Side chains at a minibinder interface with the Slit3 CTCK domain

The site on the CTCK domain of mouse Slit homolog 3 protein poses a mixed chemical problem. Its strands expose hydrophobic side chains and polar backbone groups close to several arginines and a lysine, so a binder that covers the greasy surface must also accommodate groups that are comfortable in water.

The target sequence is: CMGEIVREAIRRQKDYASCATASKVPIMECRGGCGSQCCQPIRSKRRKYVFQCTDGSSFVEEVERHLECGCRACS

The starting design, an 85-residue minibinder, is: SARAAAYDEEAYRIAETALRALLRRLAREEISSEDKERVRQALSTRFLEIWEDLPPPSEEMVRAARAGAKELRRTFDRELRRAKA

The binder's second helix supplies most of the interface. Its F47 and L48 lie against target I5 and P26, with L48 also reaching M28 and L67, while its E49, E52 and D53 face target R43, K45, R47 and R65. From the first helix, binder D8, E9 and Y12 gather around target R7. All structures and binding effects here are computed predictions, and none is a laboratory measurement.

The first candidate carries S44K, in the second helix, and is expected to help binding. The serine only grazes target G3, I5 and M28. Lysine hydrogen-bonds to the G3 backbone, forms a salt bridge with target E4 and rests against I5, so the longer side chain probably occupies surface that serine leaves underused. This candidate becomes the current lead.

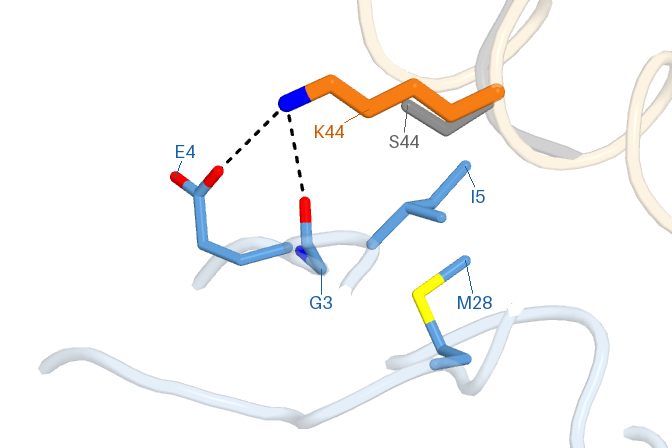
S44K is shown with target G3, E4, I5 and M28, with the old side chain in gray, the new one in orange and target residues in blue. The close-ups each come from a single predicted structure, whose polar contacts are dashed; a bond that most other predictions lack is treated as absent in the text.

Combining A5K, E37R and T45A is expected to make little difference, so the lead stays. Binder position 5 has no stable contact either way, and position 37 lies on target M2 with either charge. Alanine at 45 gives up threonine's hydrogen bond to the target L67 backbone and only brushes R43 and L67. That bond may be dispensable, although the other swaps could mask its loss.

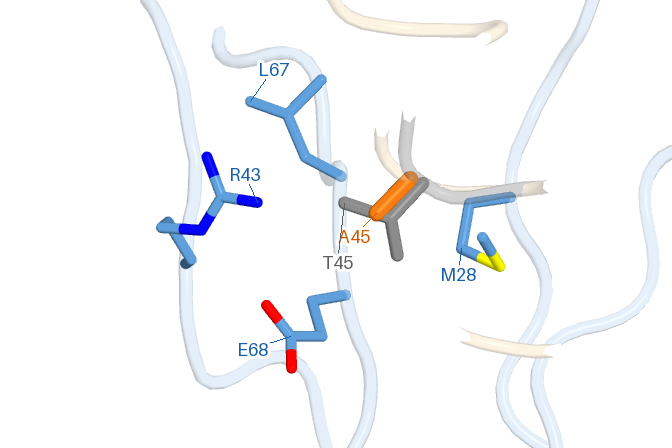
T45A is shown with target M28, R43, L67 and E68.

The swap Q41L, in the second helix, is expected to hurt and is dropped. Glutamine touches target M2 and hydrogen-bonds to the G3 backbone, whereas leucine makes only glancing contact with target E68 and C69. The branched hydrocarbon apparently sacrifices a polar interaction without fitting closely enough to replace it.

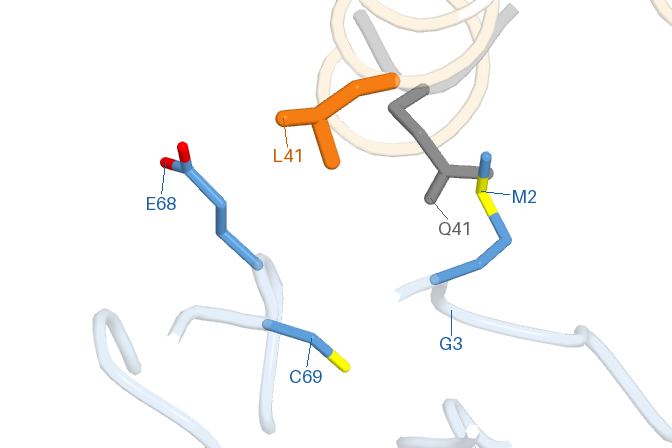
Q41L is shown with target M2, G3, E68 and C69.

Together, E37R, R40E and E52D are expected to help, and all three enter the current lead. Binder position 37 stays on target M2, and the new E40 joins it there, though near the like charge of target E4. The shorter acid at 52 keeps its salt bridge to target R65 and backbone hydrogen bond to R47, but loses the R47 salt bridge and the hydrogen bond to target Y49. Binder Q41 meanwhile gains a bond to the target L67 backbone. These mixed changes do not readily explain the gain, and no single swap can take the credit.

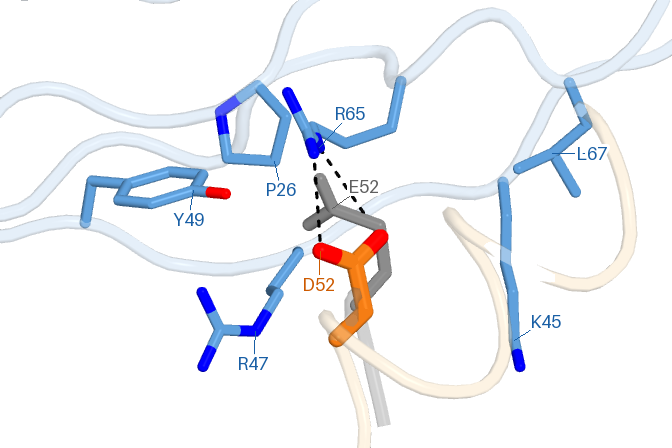
E52D is shown with target K45, R47, Y49 and R65.

A candidate with D8V, Q41M and L48I is expected to help slightly and becomes the current lead. Valine at 8 gives up a salt bridge to target R7. Methionine at 41 trades backbone hydrogen bonds for packing across target M2, G3, E68 and C69, while isoleucine at 48 keeps target I5, P26 and L67 but leaves M28. Binder D52 also picks up the hydrogen bond to target Y49. The new contacts may just outweigh the lost ones.

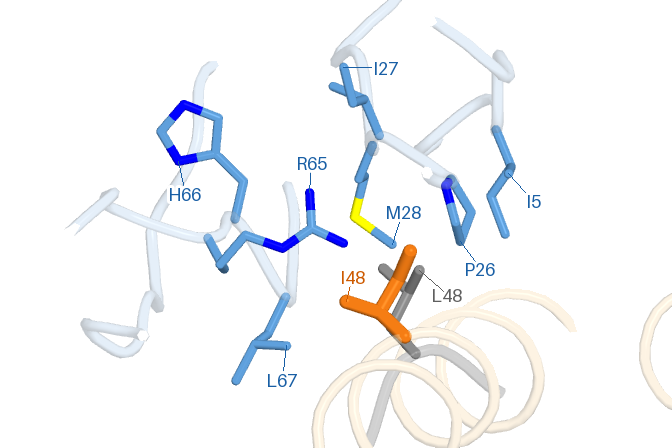
L48I is shown with target I5, P26, M28 and L67.

In the first helix, Y12S is expected to hurt and is not kept. The tyrosine lies against target R7 and P26, offering a broad ring of the kind that suits both arginine and proline. Serine hydrogen-bonds to R7, and binder E16 gains a salt bridge there, but position 12 no longer reaches P26. The added polar contacts seem a poor substitute for the ring's packing.

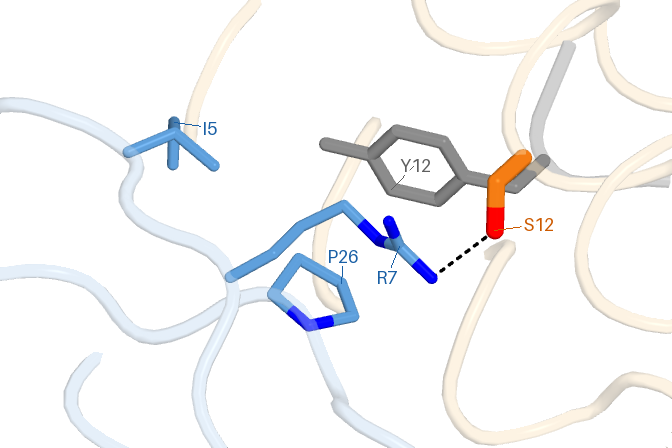
Y12S is shown with target I5, R7 and P26.

With E9N, Y12D and M41K, the combined change is expected to hurt, and the lead stands. Asparagine at 9 loses the salt bridge to target R7. Aspartate at 12 makes its own, as does binder E16, but the contact with target P26 goes with the ring. Lysine at 41 retains only target M2 from methionine's patch. Lost packing is a plausible cause, though the blame cannot be divided among the swaps.

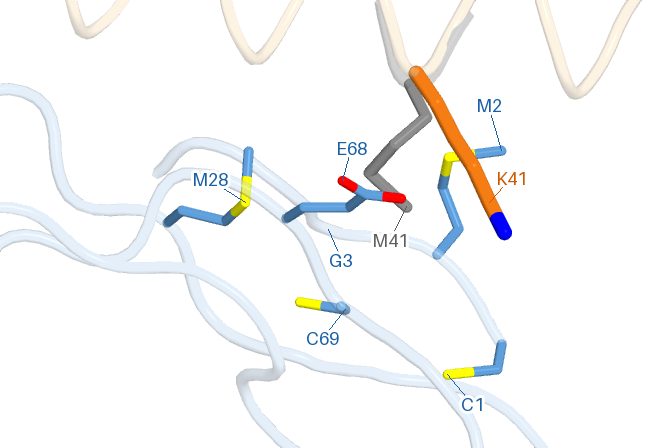
M41K is shown with target M2, G3, E68 and C69.

On its own, M41Q is expected to be neutral, so methionine stays. Glutamine covers less surface, resting on target E68, but adds a hydrogen bond to the C69 backbone, which suggests that either kind of contact can serve here. Binder K44 also loses its salt bridge to target E4 without evident cost.

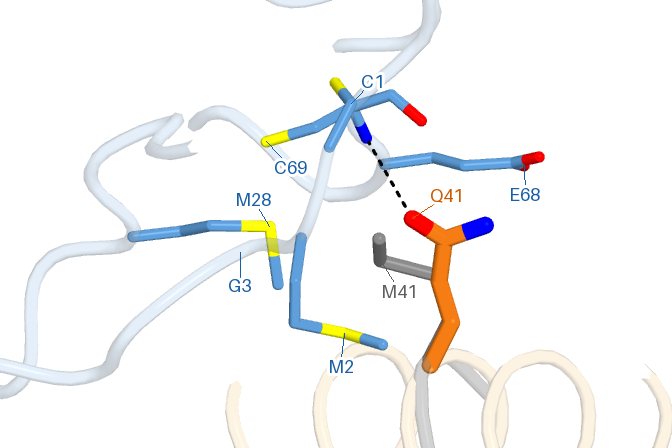
M41Q is shown with target M2, G3, E68 and C69.

At the end of the second helix, D53Y is expected to leave binding much as it is and is not adopted. The aspartate's salt bridge to target R47 gives way to a hydrogen bond and packing against the same arginine. Elsewhere, binder R37 gains a bond to the target C69 backbone and binder E49 loses its bridge to target R43. The exchanges appear to balance.

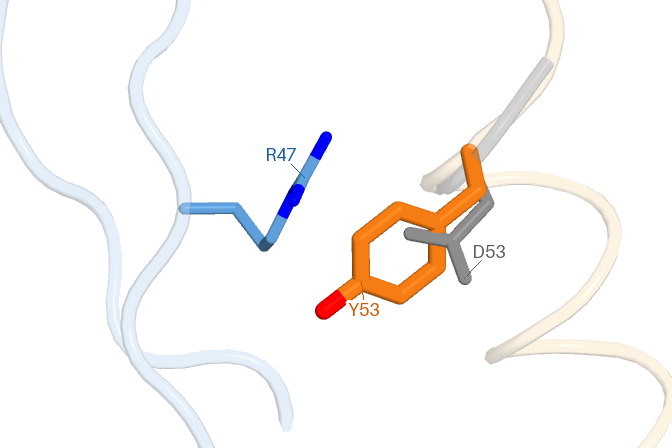
D53Y is shown with target R47.

The swap K44I is expected neither to help nor to hurt, and lysine remains. Isoleucine cannot make lysine's polar contacts with target G3 and E4, but it keeps I5 and adds M28. Lysine's advantage over serine may therefore owe more to covering the surface around target I5 than to its charge.

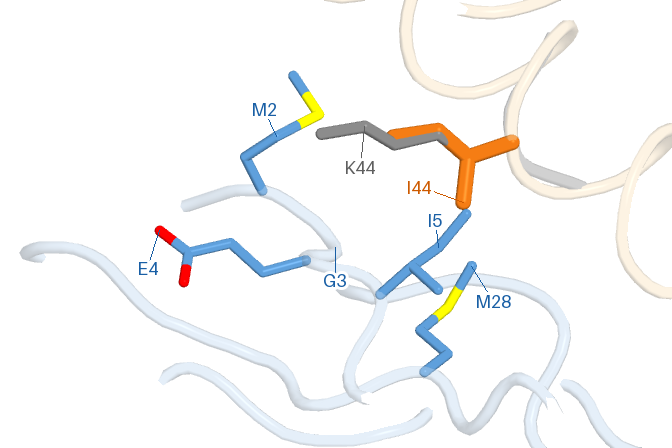
K44I is shown with target G3, E4, I5 and M28.

Little change is expected from E40R, M41Q and K44N together, which leaves the lead in place. Arginine at 40 stays on target M2 and removes the like-charge pairing with E4, while glutamine at 41 bonds to the target C69 backbone. Asparagine at 44 lacks the salt bridge but preserves the hydrogen bond to target G3 and the contact with I5, again suggesting that a positive charge is optional there.

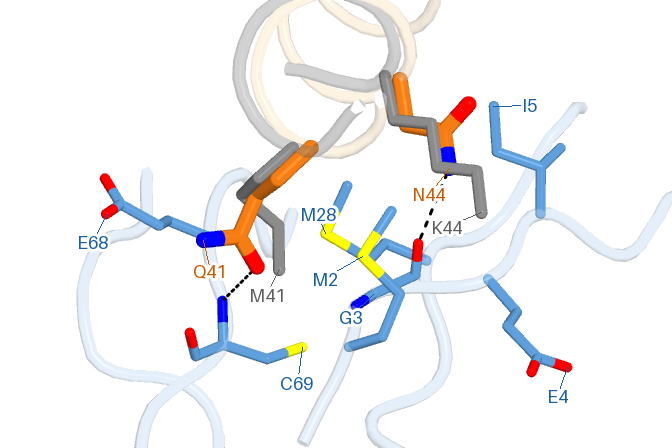
M41Q and K44N are shown with target M2, G3, E4, I5, E68 and C69.

The set A5K, M41Q and D52E is expected to hurt and is discarded. Binder position 5 remains out of steady contact, and glutamine at 41 again meets target E68 and C69. Glutamate at 52 keeps target Y49 and R65, reaches K45 and bridges to R47, while binder D53 switches from R47 to K45. Because the other two swaps appear in neutral candidates, suspicion falls on the longer acid. It is not tested alone, however, and its richer contacts do not explain a penalty.

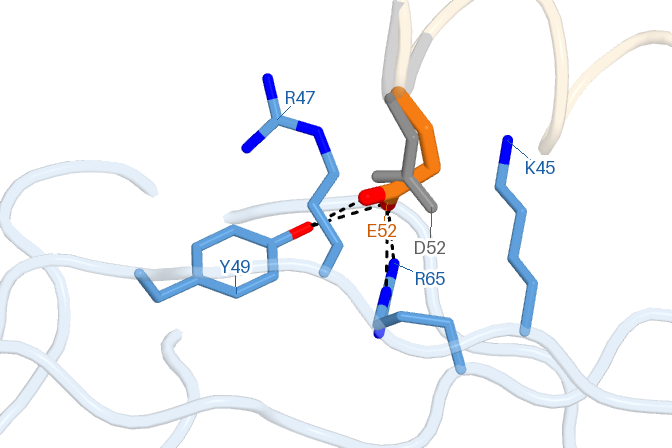
D52E is shown with target K45, R47, Y49 and R65.

In the second helix, F47M is expected to have no appreciable effect, and phenylalanine is retained. The ring touches target I5 and P26, whereas methionine touches only I5. The loss may be tolerable because binder Y12 and I48 also cover that proline.

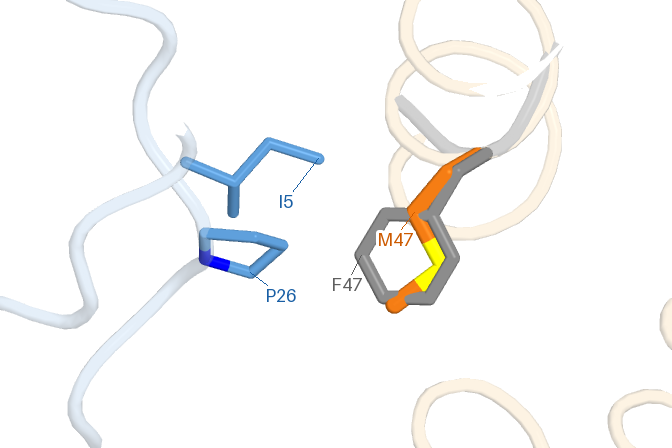
F47M is shown with target I5 and P26.

A candidate bearing Y12Q, I48Y and D52Y is expected to hurt severely and goes no further. It cannot be placed reliably on the target, so there are no new contacts to read. In the current lead, these positions engage target R7, the hydrophobic patch of I5, P26 and L67, and the region around R47 and R65. Removing one ring and introducing two others could disturb all these areas at once.

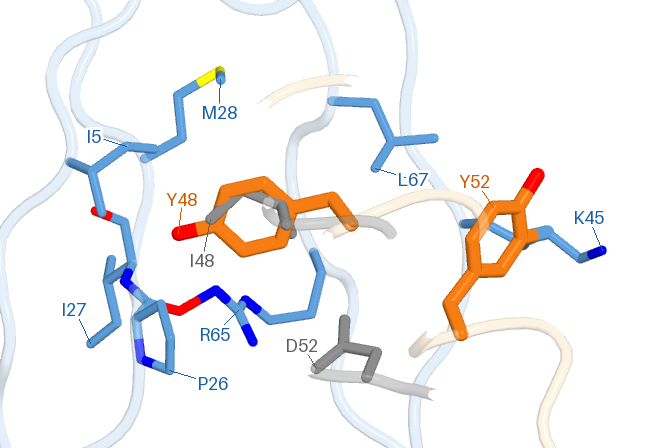
I48Y and D52Y are shown with target I5, P26, K45, R65 and L67.

The swaps V8S, M41Q and P56E are expected to be neutral as a group and are not carried forward. Serine at 8, like valine, only skims target R7 and S23, and binder loop position 56 has no lasting contact before or after. Glutamine at 41 lies on target M2 and E68 and this time bonds to the L67 backbone, so it seems to have a choice of backbone partners.

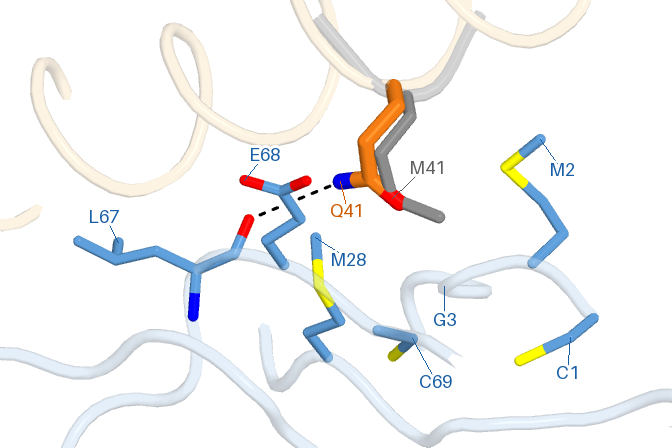
M41Q is shown with target M2, L67, E68 and C69.

The single swap K44W is expected to hurt greatly, so lysine stays. Tryptophan still touches target I5 but loses the polar contacts with G3 and E4. Isoleucine loses those too without penalty, which makes bulk the likelier cause. Consistent with a large ring displacing its neighbours, binder M41 loses target C69, binder F47 loses target I5, and binder I48 loses target P26.

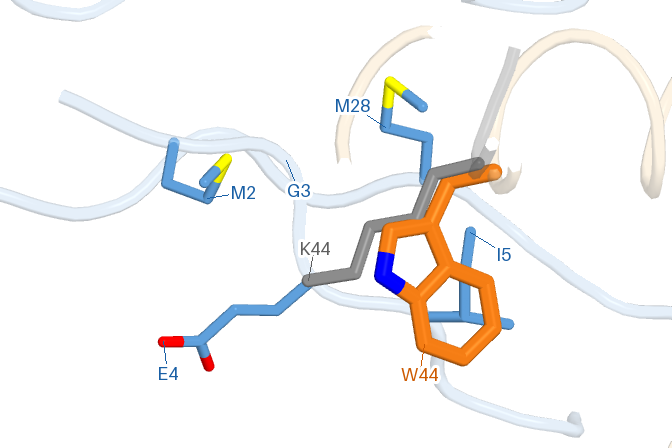
K44W is shown with target G3, E4, I5 and M28.

Along the second helix, R37Y, T45A and E49I are expected to change little overall, and the lead holds. Tyrosine at 37 keeps target M2 and adds a hydrogen bond to the C1 backbone. Positions 45 and 49 both stay against target L67, but the former loses its backbone hydrogen bond and the latter its salt bridges to target R43 and K45. Either those polar contacts contribute little or the new contacts compensate.

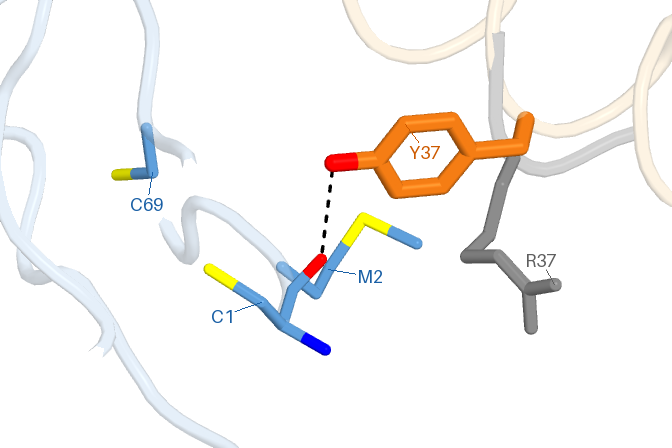
R37Y is shown with target C1, M2 and C69.

No real shift is expected from M41Q, L54M and S58T, and they are not kept. Binder loop positions 54 and 58 make no persistent target contact with either set of side chains. Glutamine at 41 retains only target E68, so contacts alone do not explain why it keeps pace with methionine here.

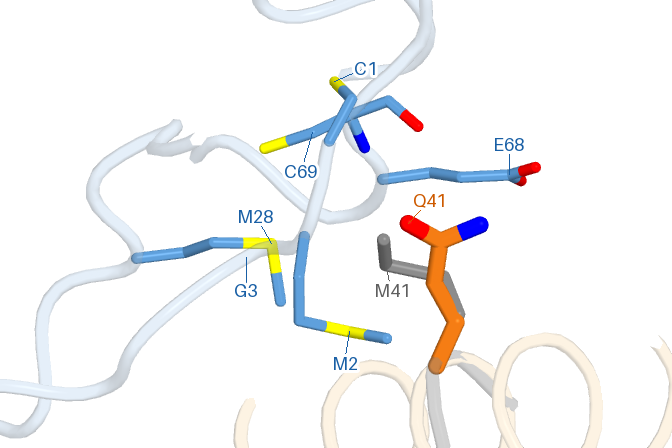
M41Q is shown with target M2, G3, E68 and C69.

The best design of the series carries D8V, E37R, R40E, Q41M, S44K, L48I and E52D. It is predicted to be a far better binder than the start, and its interface is modelled with confidence.

Its sequence is: SARAAAYVEEAYRIAETALRALLRRLAREEISSEDKRRVEMALKTRFIEIWDDLPPPSEEMVRAARAGAKELRRTFDRELRRAKA

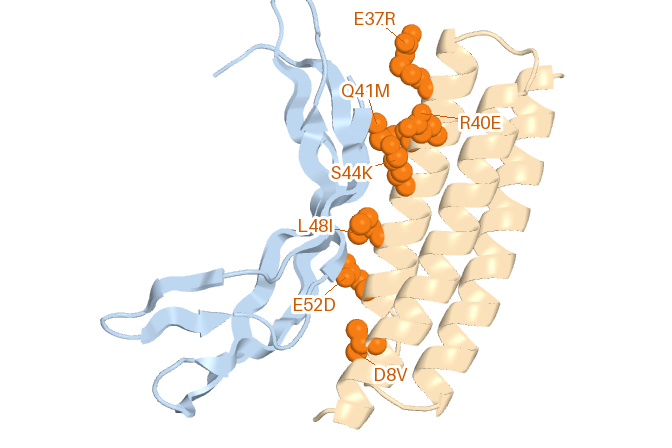
The whole final complex is shown with the target in pale blue, the binder in pale orange and the side chains that differ from the start as orange spheres.

The predictions favor a helix that covers target M2, I5, P26 and L67 with side chains of moderate bulk. Binder position 44 does best when it reaches target I5 without crowding: lysine and isoleucine serve, as does asparagine in a combined swap, while serine falls short and tryptophan is the one to avoid. Position 41 prefers flexible methionine or glutamine to leucine. Position 48 is leucine or isoleucine in every well-ranked design, and 47 accepts phenylalanine or methionine.

Around that centre, the predictions favor tyrosine at binder position 12 against target R7 and P26, and, less certainly, aspartate over glutamate at 52 beside target R47 and R65. The acids at binder positions 8, 49 and 53 appear replaceable, and the loop swaps show no benefit. Trading the ring at 12 for a small polar group is disfavored, and tyrosines at 48 and 52 are suspect, though tested only in combination. On this surface, an extra salt bridge is a less dependable guide to predicted binding than a side chain that fits.